# Side-chain substitutions in a minibinder against the ferric uptake regulation protein

The site considered here, on the bacterial ferric uptake regulation protein, posed a problem of mixed chemistry. Arginines and lysines lay among exposed tyrosines, glutamates and accessible backbone, so a binder had to accommodate charged, aromatic and hydrogen-bonding groups on one surface. The starting design was a 63-residue minibinder that faced this surface with two helices.

Target sequence: MPDKIEIFRKYISQQGLKLTRQREIILDEFLRSAAHLSTEDLYLKVRKKHPRIGYATVYRTLKLLAECGLAKERDFGAGQALYEVTNQGQHHDHLICTECGEIIEFEDERIEELQSKVAKEHNFTIRDHRLEIYGRCSKCSSS

Starting binder sequence: MRPEIARREFEDMLIAHVAQVRRQARQLEENGEATPEGYARVFRRARRNFEFDVRDLMEEIEQ

This is the structural model for those sequences.
């Protein structure tokens, strides 16, 4: 299985760019991150140990990661894109709190079974799906 | 670095900086900090970020 660093290196080389130390640092921090991050979120994390890495460098690196498939770019309507590490067979679906912006990732076999049943009833071949459920999280509901 | 790639990288850098400044200014307004001092803070941060990003881009071009 190819290493994620080598996948990224190959892609950026094809784009006429190099895997700089700054991009390696950003990639490493991104791969360690939980769930969803905006560019600002990742920038603030990276700056803790690397205060001289600029915001646009983080932005450009996330764009490149999304282009090569190592990141999934999502727009949940909060005014900036969120990025998550691409993992096959992990969290496909999201609960989104419209009050605080919390994102809960989930995967439920019952939903997968219903999707398969619906697709079979329509002679449809499933390749992927996206389920986003908007509402209020327990913290916002109990407040 | 090829000239067309350098142009793309420079343009993306500018887009990112404009977007960041706009978001931070909007956040000032939402937080009730849309004062001259609040905007000055946003602009000082943007200037510092420009300096780092220009350096990073120039290093990438020179490699």
């Amino acid at each position: 299985m190819p290493d994620k660093i080598e996948i990224f290196r190959k892609y950026i080389s094809q784009q006429g760019l190099k895997l700089t130390r700054q991009r390696e640092i950003i990639l490493d921090e991104f791969l360690r991150s939980a769930a969803h991050l905006s560019t600002e979120d990742l920038y603030l994390k990276v700056r803790k140990k690397h205060p001289r890495i600029g915001y646009a460098t983080v932005y450009r690196t996330l764009k490149l990661l999304a282009e090569c498939g190592l990141a999934k770019e999502r727009d949940f309507g909060a005014g900036q894109a969120l990025y998550e590490v691409t993992n096959q067979g992990q969290h496909h679906d999201h609960l989104i709190c419209t009050e605080c912006g919390e994102i809960i990732e989930f995967e439920d076999e019952r939903i997968e079974e219903l999707q398969s049943k619906v697709a079979k009833e329509h002679n449809f071949t499933i390749r992927d799906h996206r389920l986003e459920i908007y509402g209020r999280c327990s913290k916002c509901s109990s407040s | 670095m090829r000239p067309e790639i350098a142009r793309r990288e420079f343009e993306d850098m500018l887009i990112a900086h404009v977007a960041q400044v706009r978001r931070q200014a909007r956040q000032l307004e939402e937080n009730g900090e849309a004062t001259p001092e609040g905007y000055a803070r946003v602009f000082r941060r943007a200037r510092r970020n420009f300096e780092f990003d220009v350096r990073d881009l120039m290093e990438e071009i020179e490699q």

All structures and outcomes described here were computed rather than measured, and remain unverified predictions. Each round modified the working design, meaning the best design up to that point, and was judged against it.

## The surface around target Tyr55 and Ala56

Round 1 introduced R23F in helix 1, where binder Arg23 had hydrogen-bonded to target Tyr55 and rested against target Gln80. The substitution was predicted to be a wash and was not kept. The phenylalanine lay against target Glu40 and Gln80. Elsewhere, binder Arg8 gained a hydrogen bond to target Gln15, while binder Asp53 and Asp56 lost hydrogen bonds around target Thr57, so gains and losses may have offset each other.

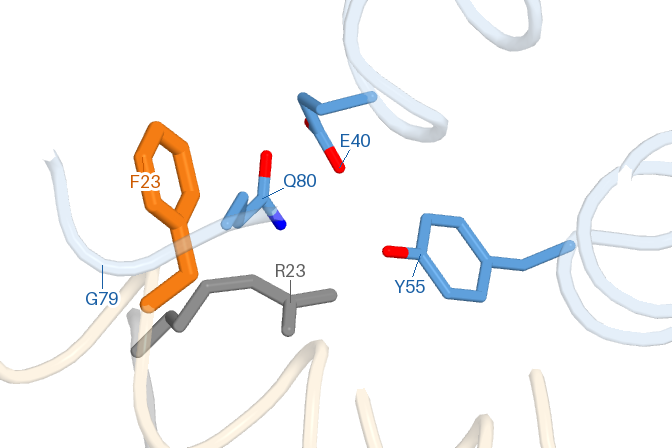
R23F beside target Glu40, Tyr55, Gly79 and Gln80, with the old side chain in gray, the new one in orange and target residues in blue. In every panel, a dashed line is a polar contact in that particular model; the discussion ignores those that don't recur across predictions.

Round 2 made D53H in helix 2. Binder Asp53 had sat against target Gly54 and Ala56, hydrogen-bonding to the backbone of target Ala56 and Thr57 and to the Thr57 side chain. The predicted outcome was a loss of affinity, and aspartate stayed. The variant could not be placed on the target with confidence, leaving its contacts unknown. A small carboxylate suits the exposed amides at the start of a helix, and a bulkier imidazole probably could not take over that role.

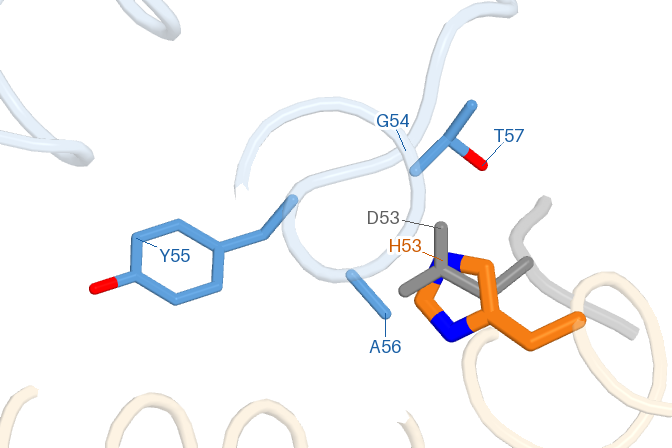
D53H with target Gly54, Tyr55, Ala56 and Thr57.

In round 3, N49Q lengthened binder Asn49, a hydrogen-bond partner of target Tyr43. The modelled effect was binding that was neither stronger nor weaker, and asparagine was retained. Glutamine made the same bond, which suggested that either amide could reach the tyrosine.

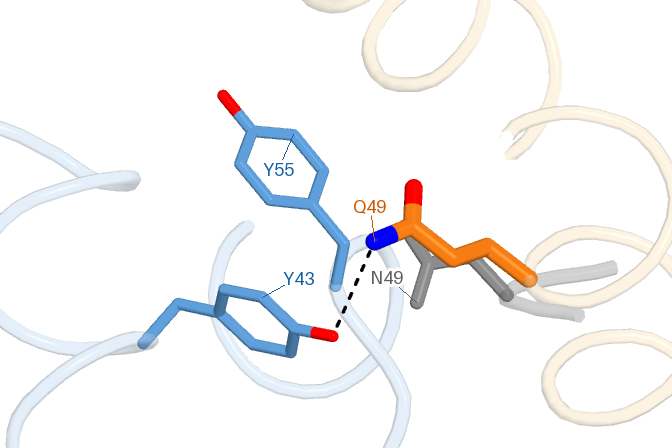
N49Q with target Tyr43 and Tyr55.

Round 4 tested M13F, replacing a binder methionine that lay against target Ala56. Relative to the working design, it raised predicted affinity and was carried forward. The ring only grazed target Ala56 and Arg60, so its own contacts did not explain the gain. It may have adjusted how the helices sat: binder Arg8 now hydrogen-bonded to target Gln15, binder Asn49 bonded to the backbone of target Tyr55, and binder Asp12 met target Tyr59, although binder Ile5 left target Leu17.

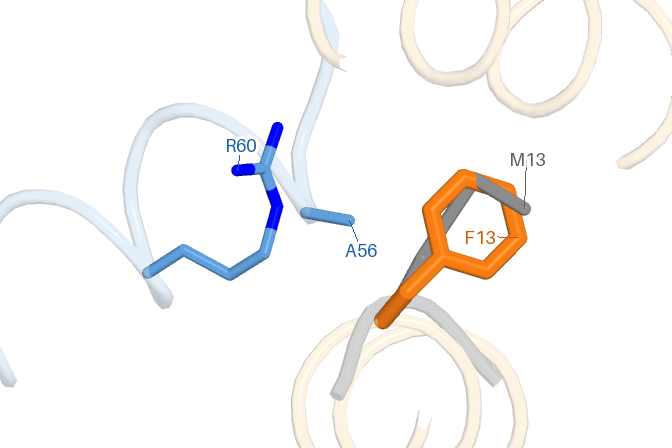
M13F with target Ala56 and Arg60.

## The target's basic patches

Round 5 combined R2A and F52I. Binder Arg2 had no lasting contact with the target, whereas binder Phe52 lay against target Arg52. After these substitutions, predicted affinity was much lower, and both were discarded. Binder Ala2 made no stable contact either, and binder Ile52 only skimmed the target loop from Pro51 to Gly54. Binder Asn49 and Asp53 also lost hydrogen bonds. Removal of the ring was the more plausible cause, although the substitutions were not tested separately.

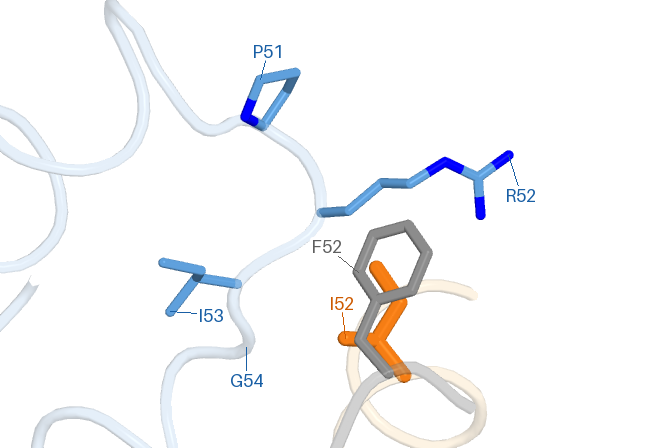
F52I with target Pro51, Arg52, Ile53 and Gly54.

Round 6 applied E9Q to binder Glu9, which touched target Leu17 and formed salt bridges with target Arg23 and Arg60. This was predicted to be an even trade, and glutamate remained. Glutamine kept the leucine contact and hydrogen-bonded to target Arg60, so a neutral polar group of equal reach apparently sufficed.

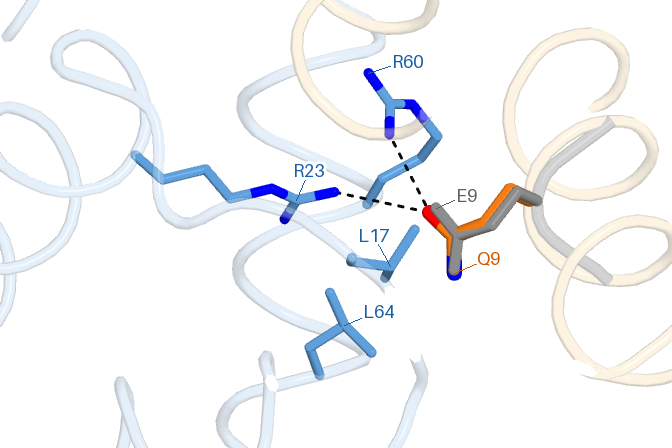
E9Q with target Leu17, Arg23, Arg60 and Leu64.

Round 7 shortened the same glutamate with E9D, preserving the charge that faced the target arginines. A loss of affinity was predicted, and the substitution was dropped. Aspartate still paired with target Arg60 but no longer reached target Arg23 or Leu17. Together with the glutamine result, this implied that length mattered more than charge here.

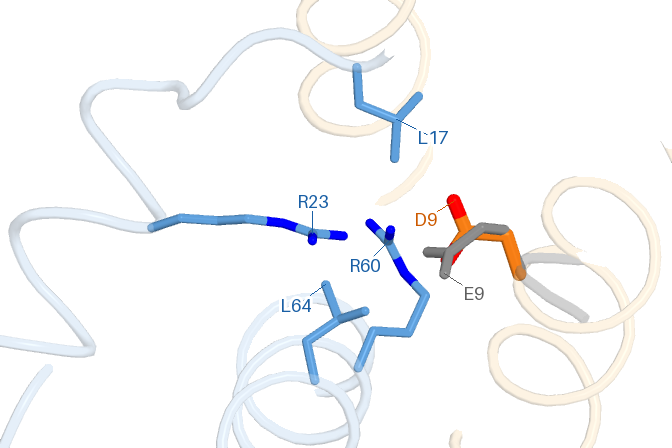
E9D with target Leu17, Arg23, Arg60 and Leu64.

In round 8, E62Q neutralized binder Glu62, which only brushed target Lys18 from the end of helix 2. Binding was expected to be neither stronger nor weaker, and the working design stood. The glutamine was just as marginal a neighbor of the lysine, presumably too peripheral for the change in charge to matter.

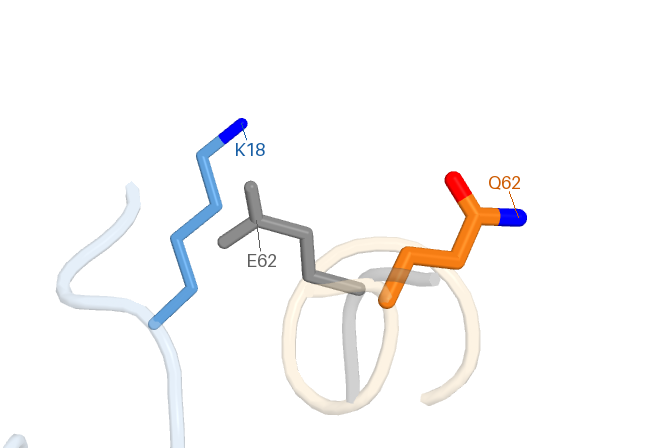
E62Q with target Lys18.

## The target's tyrosines and neighboring loops

Round 9 introduced Q20H, at a binder glutamine that rested on target Tyr55. Compared with the working design, it raised predicted affinity, and it joined M13F. The histidine contacted both target Tyr43 and Tyr55, and binder Phe13 settled against target Ala56. A flat ring probably fitted this aromatic patch better than the flexible glutamine had.

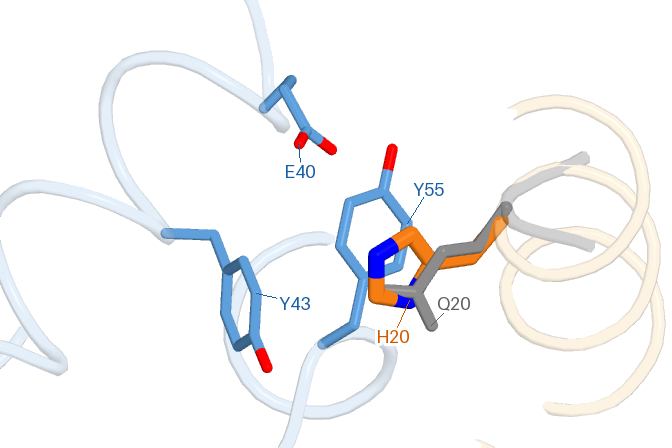
Q20H with target Glu40, Tyr43 and Tyr55.

Round 10 made F52G, removing the binder side chain that lay along target Arg52. Afterward, modelled affinity was much lower, and phenylalanine was retained. Glycine made no persistent contact. Binder Arg55 lost its hydrogen bond to the backbone of target Arg52, and binder Asp12 and Asp56 lost their packing against target Arg60 and Thr57, respectively. The missing ring and glycine's tendency to loosen helices may both have contributed.

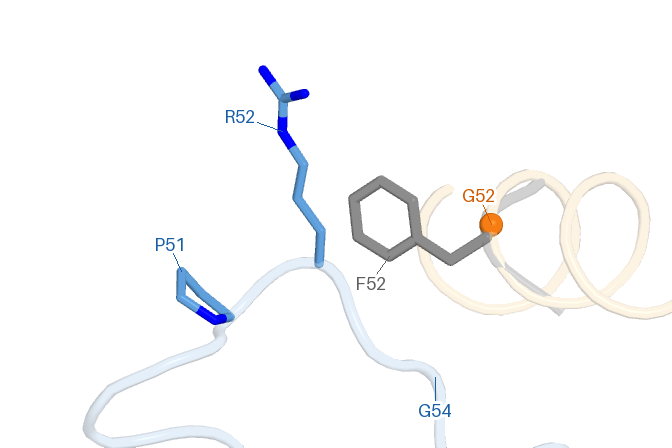
F52G with target Pro51, Arg52 and Gly54.

Round 11 tested E60D. Binder Glu60 had touched target Thr20 and Arg23, formed salt bridges with target Arg23 and Arg60, and shared a backbone-to-backbone hydrogen bond with target Lys18. The substitution was predicted to be a setback and was not adopted. Aspartate preserved the salt bridges and touched target Leu17, but gave up the backbone bond and the earlier packing. The shorter side chain may have pulled the helix end out of position to reach the arginines.

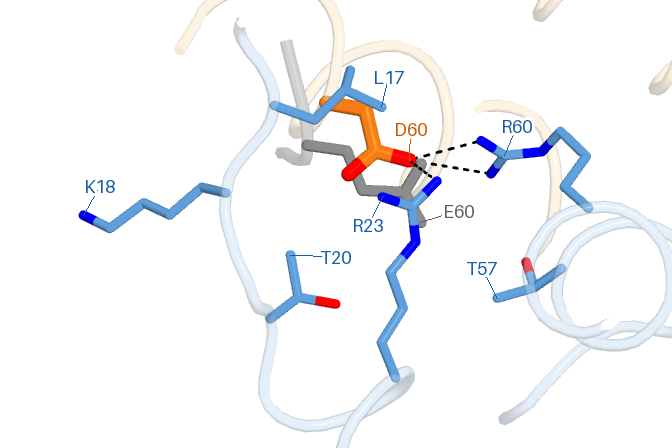
E60D with target Leu17, Lys18, Thr20, Arg23, Thr57 and Arg60.

Round 12 paired A19L with H20D. Binder Ala19 had no regular partner on the target, while binder His20 lay against target Tyr43 and Tyr55. The predicted outcome was a gain of affinity, and the working design now carried Phe13, Leu19 and Asp20. The leucine reached target Tyr59, as did binder Ile15. The aspartate kept contact with target Tyr55 but sat near the like-charged target Glu40, which gained a salt bridge to binder Arg45. Nonpolar cover for the tyrosine and the new ion pair plausibly outweighed that repulsion and another between binder Arg48 and target Arg47. This round alone could not divide the credit between the substitutions.

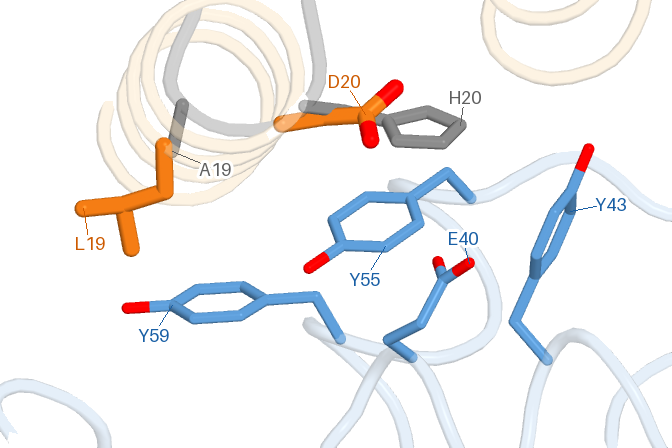
A19L and H20D with target Glu40, Tyr43, Tyr55 and Tyr59.

In round 13, F52R replaced the binder ring beside target Arg52. The predicted effect was much weaker binding, and the variant was set aside. The new arginine put its positive charge close to that of target Arg52, and several helix 1 contacts rearranged. Repulsion probably contributed, but what the isoleucine, glycine and arginine variants shared was the absence of an aromatic face, a favorable partner for an arginine side chain.

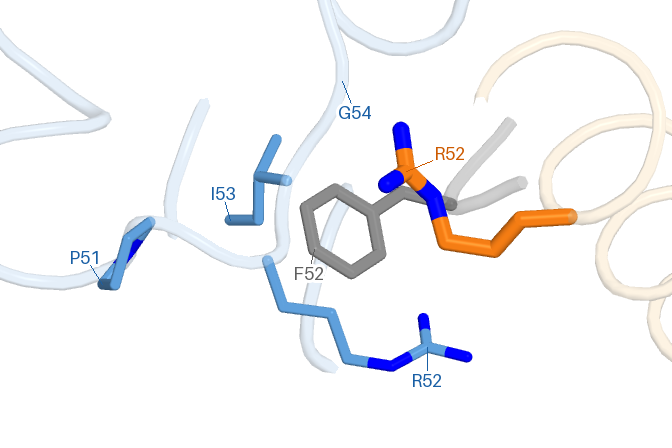
F52R with target Pro51, Arg52, Ile53 and Gly54.

## Target Glu40 and the helix beginning at target Tyr55

Round 14 made Q27R at binder Gln27, which had no sustained contact with the target. Predicted affinity stayed at the level of the working design, and glutamine was kept. The arginine formed a salt bridge with target Glu40, but binder Arg23 lost the one it had by then made with that residue. One ion pair seemed simply to have replaced another.

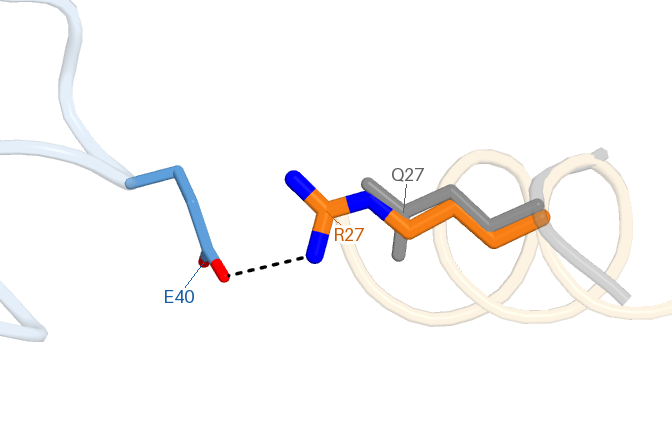
Q27R with target Glu40.

Round 15 combined E9Q and D53E. Binder Glu9 had engaged target Leu17, Arg23 and Arg60, and binder Asp53 had hydrogen-bonded to the target backbone from Tyr55 to Thr57 and to the Thr57 side chain. With both substitutions, computed affinity was much lower, and neither was kept. Binder Gln9 retained only the leucine contact, while binder Glu53 lost the bonds to the target's Tyr55 backbone and Thr57 side chain. Because E9Q alone had been neutral in an earlier design, the overlong carboxylate at position 53 was the likelier cause, though a joint effect could not be excluded.

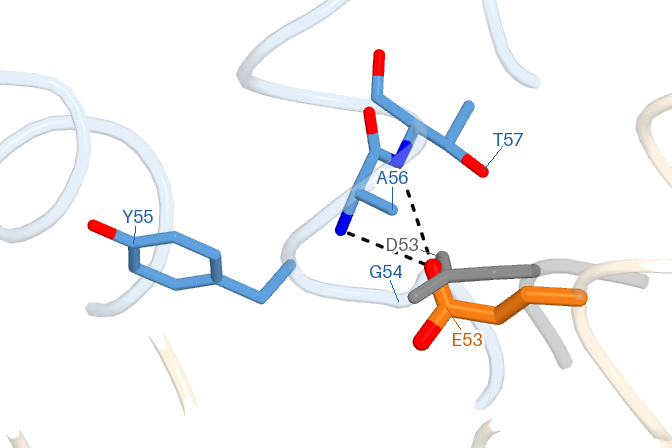
D53E with target Gly54, Tyr55, Ala56 and Thr57.

Round 16 applied D20H to the binder aspartate that touched target Tyr55 near target Glu40. This was predicted to be a step backward, and aspartate stayed. Histidine regained contact with target Tyr43, but binder Asn49 no longer packed against that tyrosine, and the salt bridge from binder Arg45 to target Glu40 disappeared. With binder Leu19 present, the predictions therefore favored aspartate in its own right. Histidine had outperformed glutamine, but the smaller, acidic residue may have positioned its helix 2 neighbors better still.

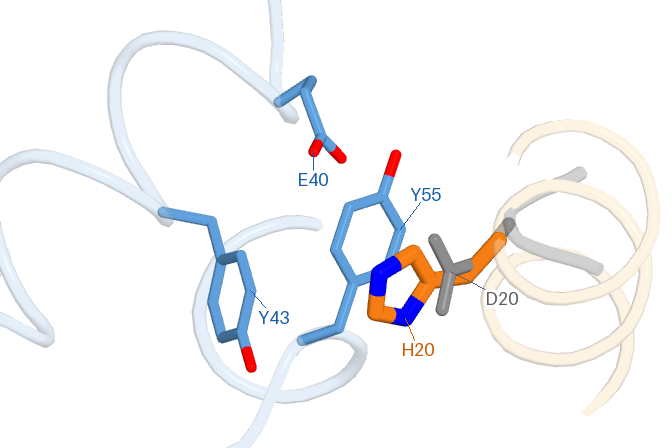
D20H with target Glu40, Tyr43 and Tyr55.

Round 17 introduced I15E, where binder Ile15 leaned on target Tyr59. No appreciable change in affinity was predicted, and isoleucine remained. Glutamate maintained the contact, perhaps through its methylene groups while its charge faced solvent.

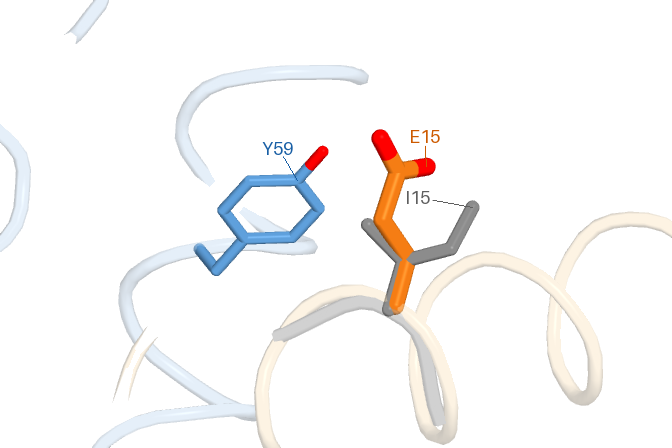
I15E with target Tyr59.

## The interface as a whole

The best design overall was that of round 12, which differed from the start by M13F, A19L and Q20D. It was predicted to bind far better than the starting design, and its interface was modelled with confidence.

Final binder sequence: MRPEIARREFEDFLIAHVLDVRRQARQLEENGEATPEGYARVFRRARRNFEFDVRDLMEEIEQ

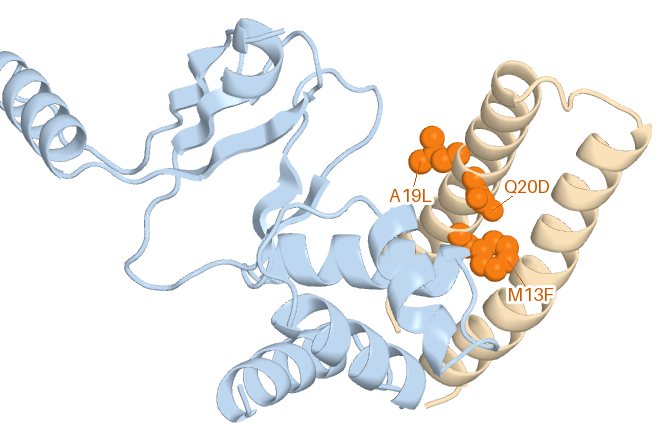
The final complex, with the target in pale blue, the binder in pale orange and side chains that differ from the start as orange spheres.

The predictions favored a binder anchored by helix 2, with an aromatic ring at position 52 against target Arg52 and an aspartate at position 53 bonding to target Tyr55 through Thr57. Facing target Arg23 and Arg60, they favored long side chains: glutamate at binder position 60, and glutamate or, as a lone change, glutamine at position 9. Along helix 1 they favored phenylalanine at position 13, and leucine at position 19 over target Tyr59 together with aspartate at position 20. Binder positions 15, 23, 27, 49 and 62 tolerated the substitutions tried, without predicted benefit. The changes to avoid, according to these predictions, were removing the ring at binder position 52, enlarging the aspartate at position 53, and shortening the glutamates at positions 9 and 60, even with their charge preserved.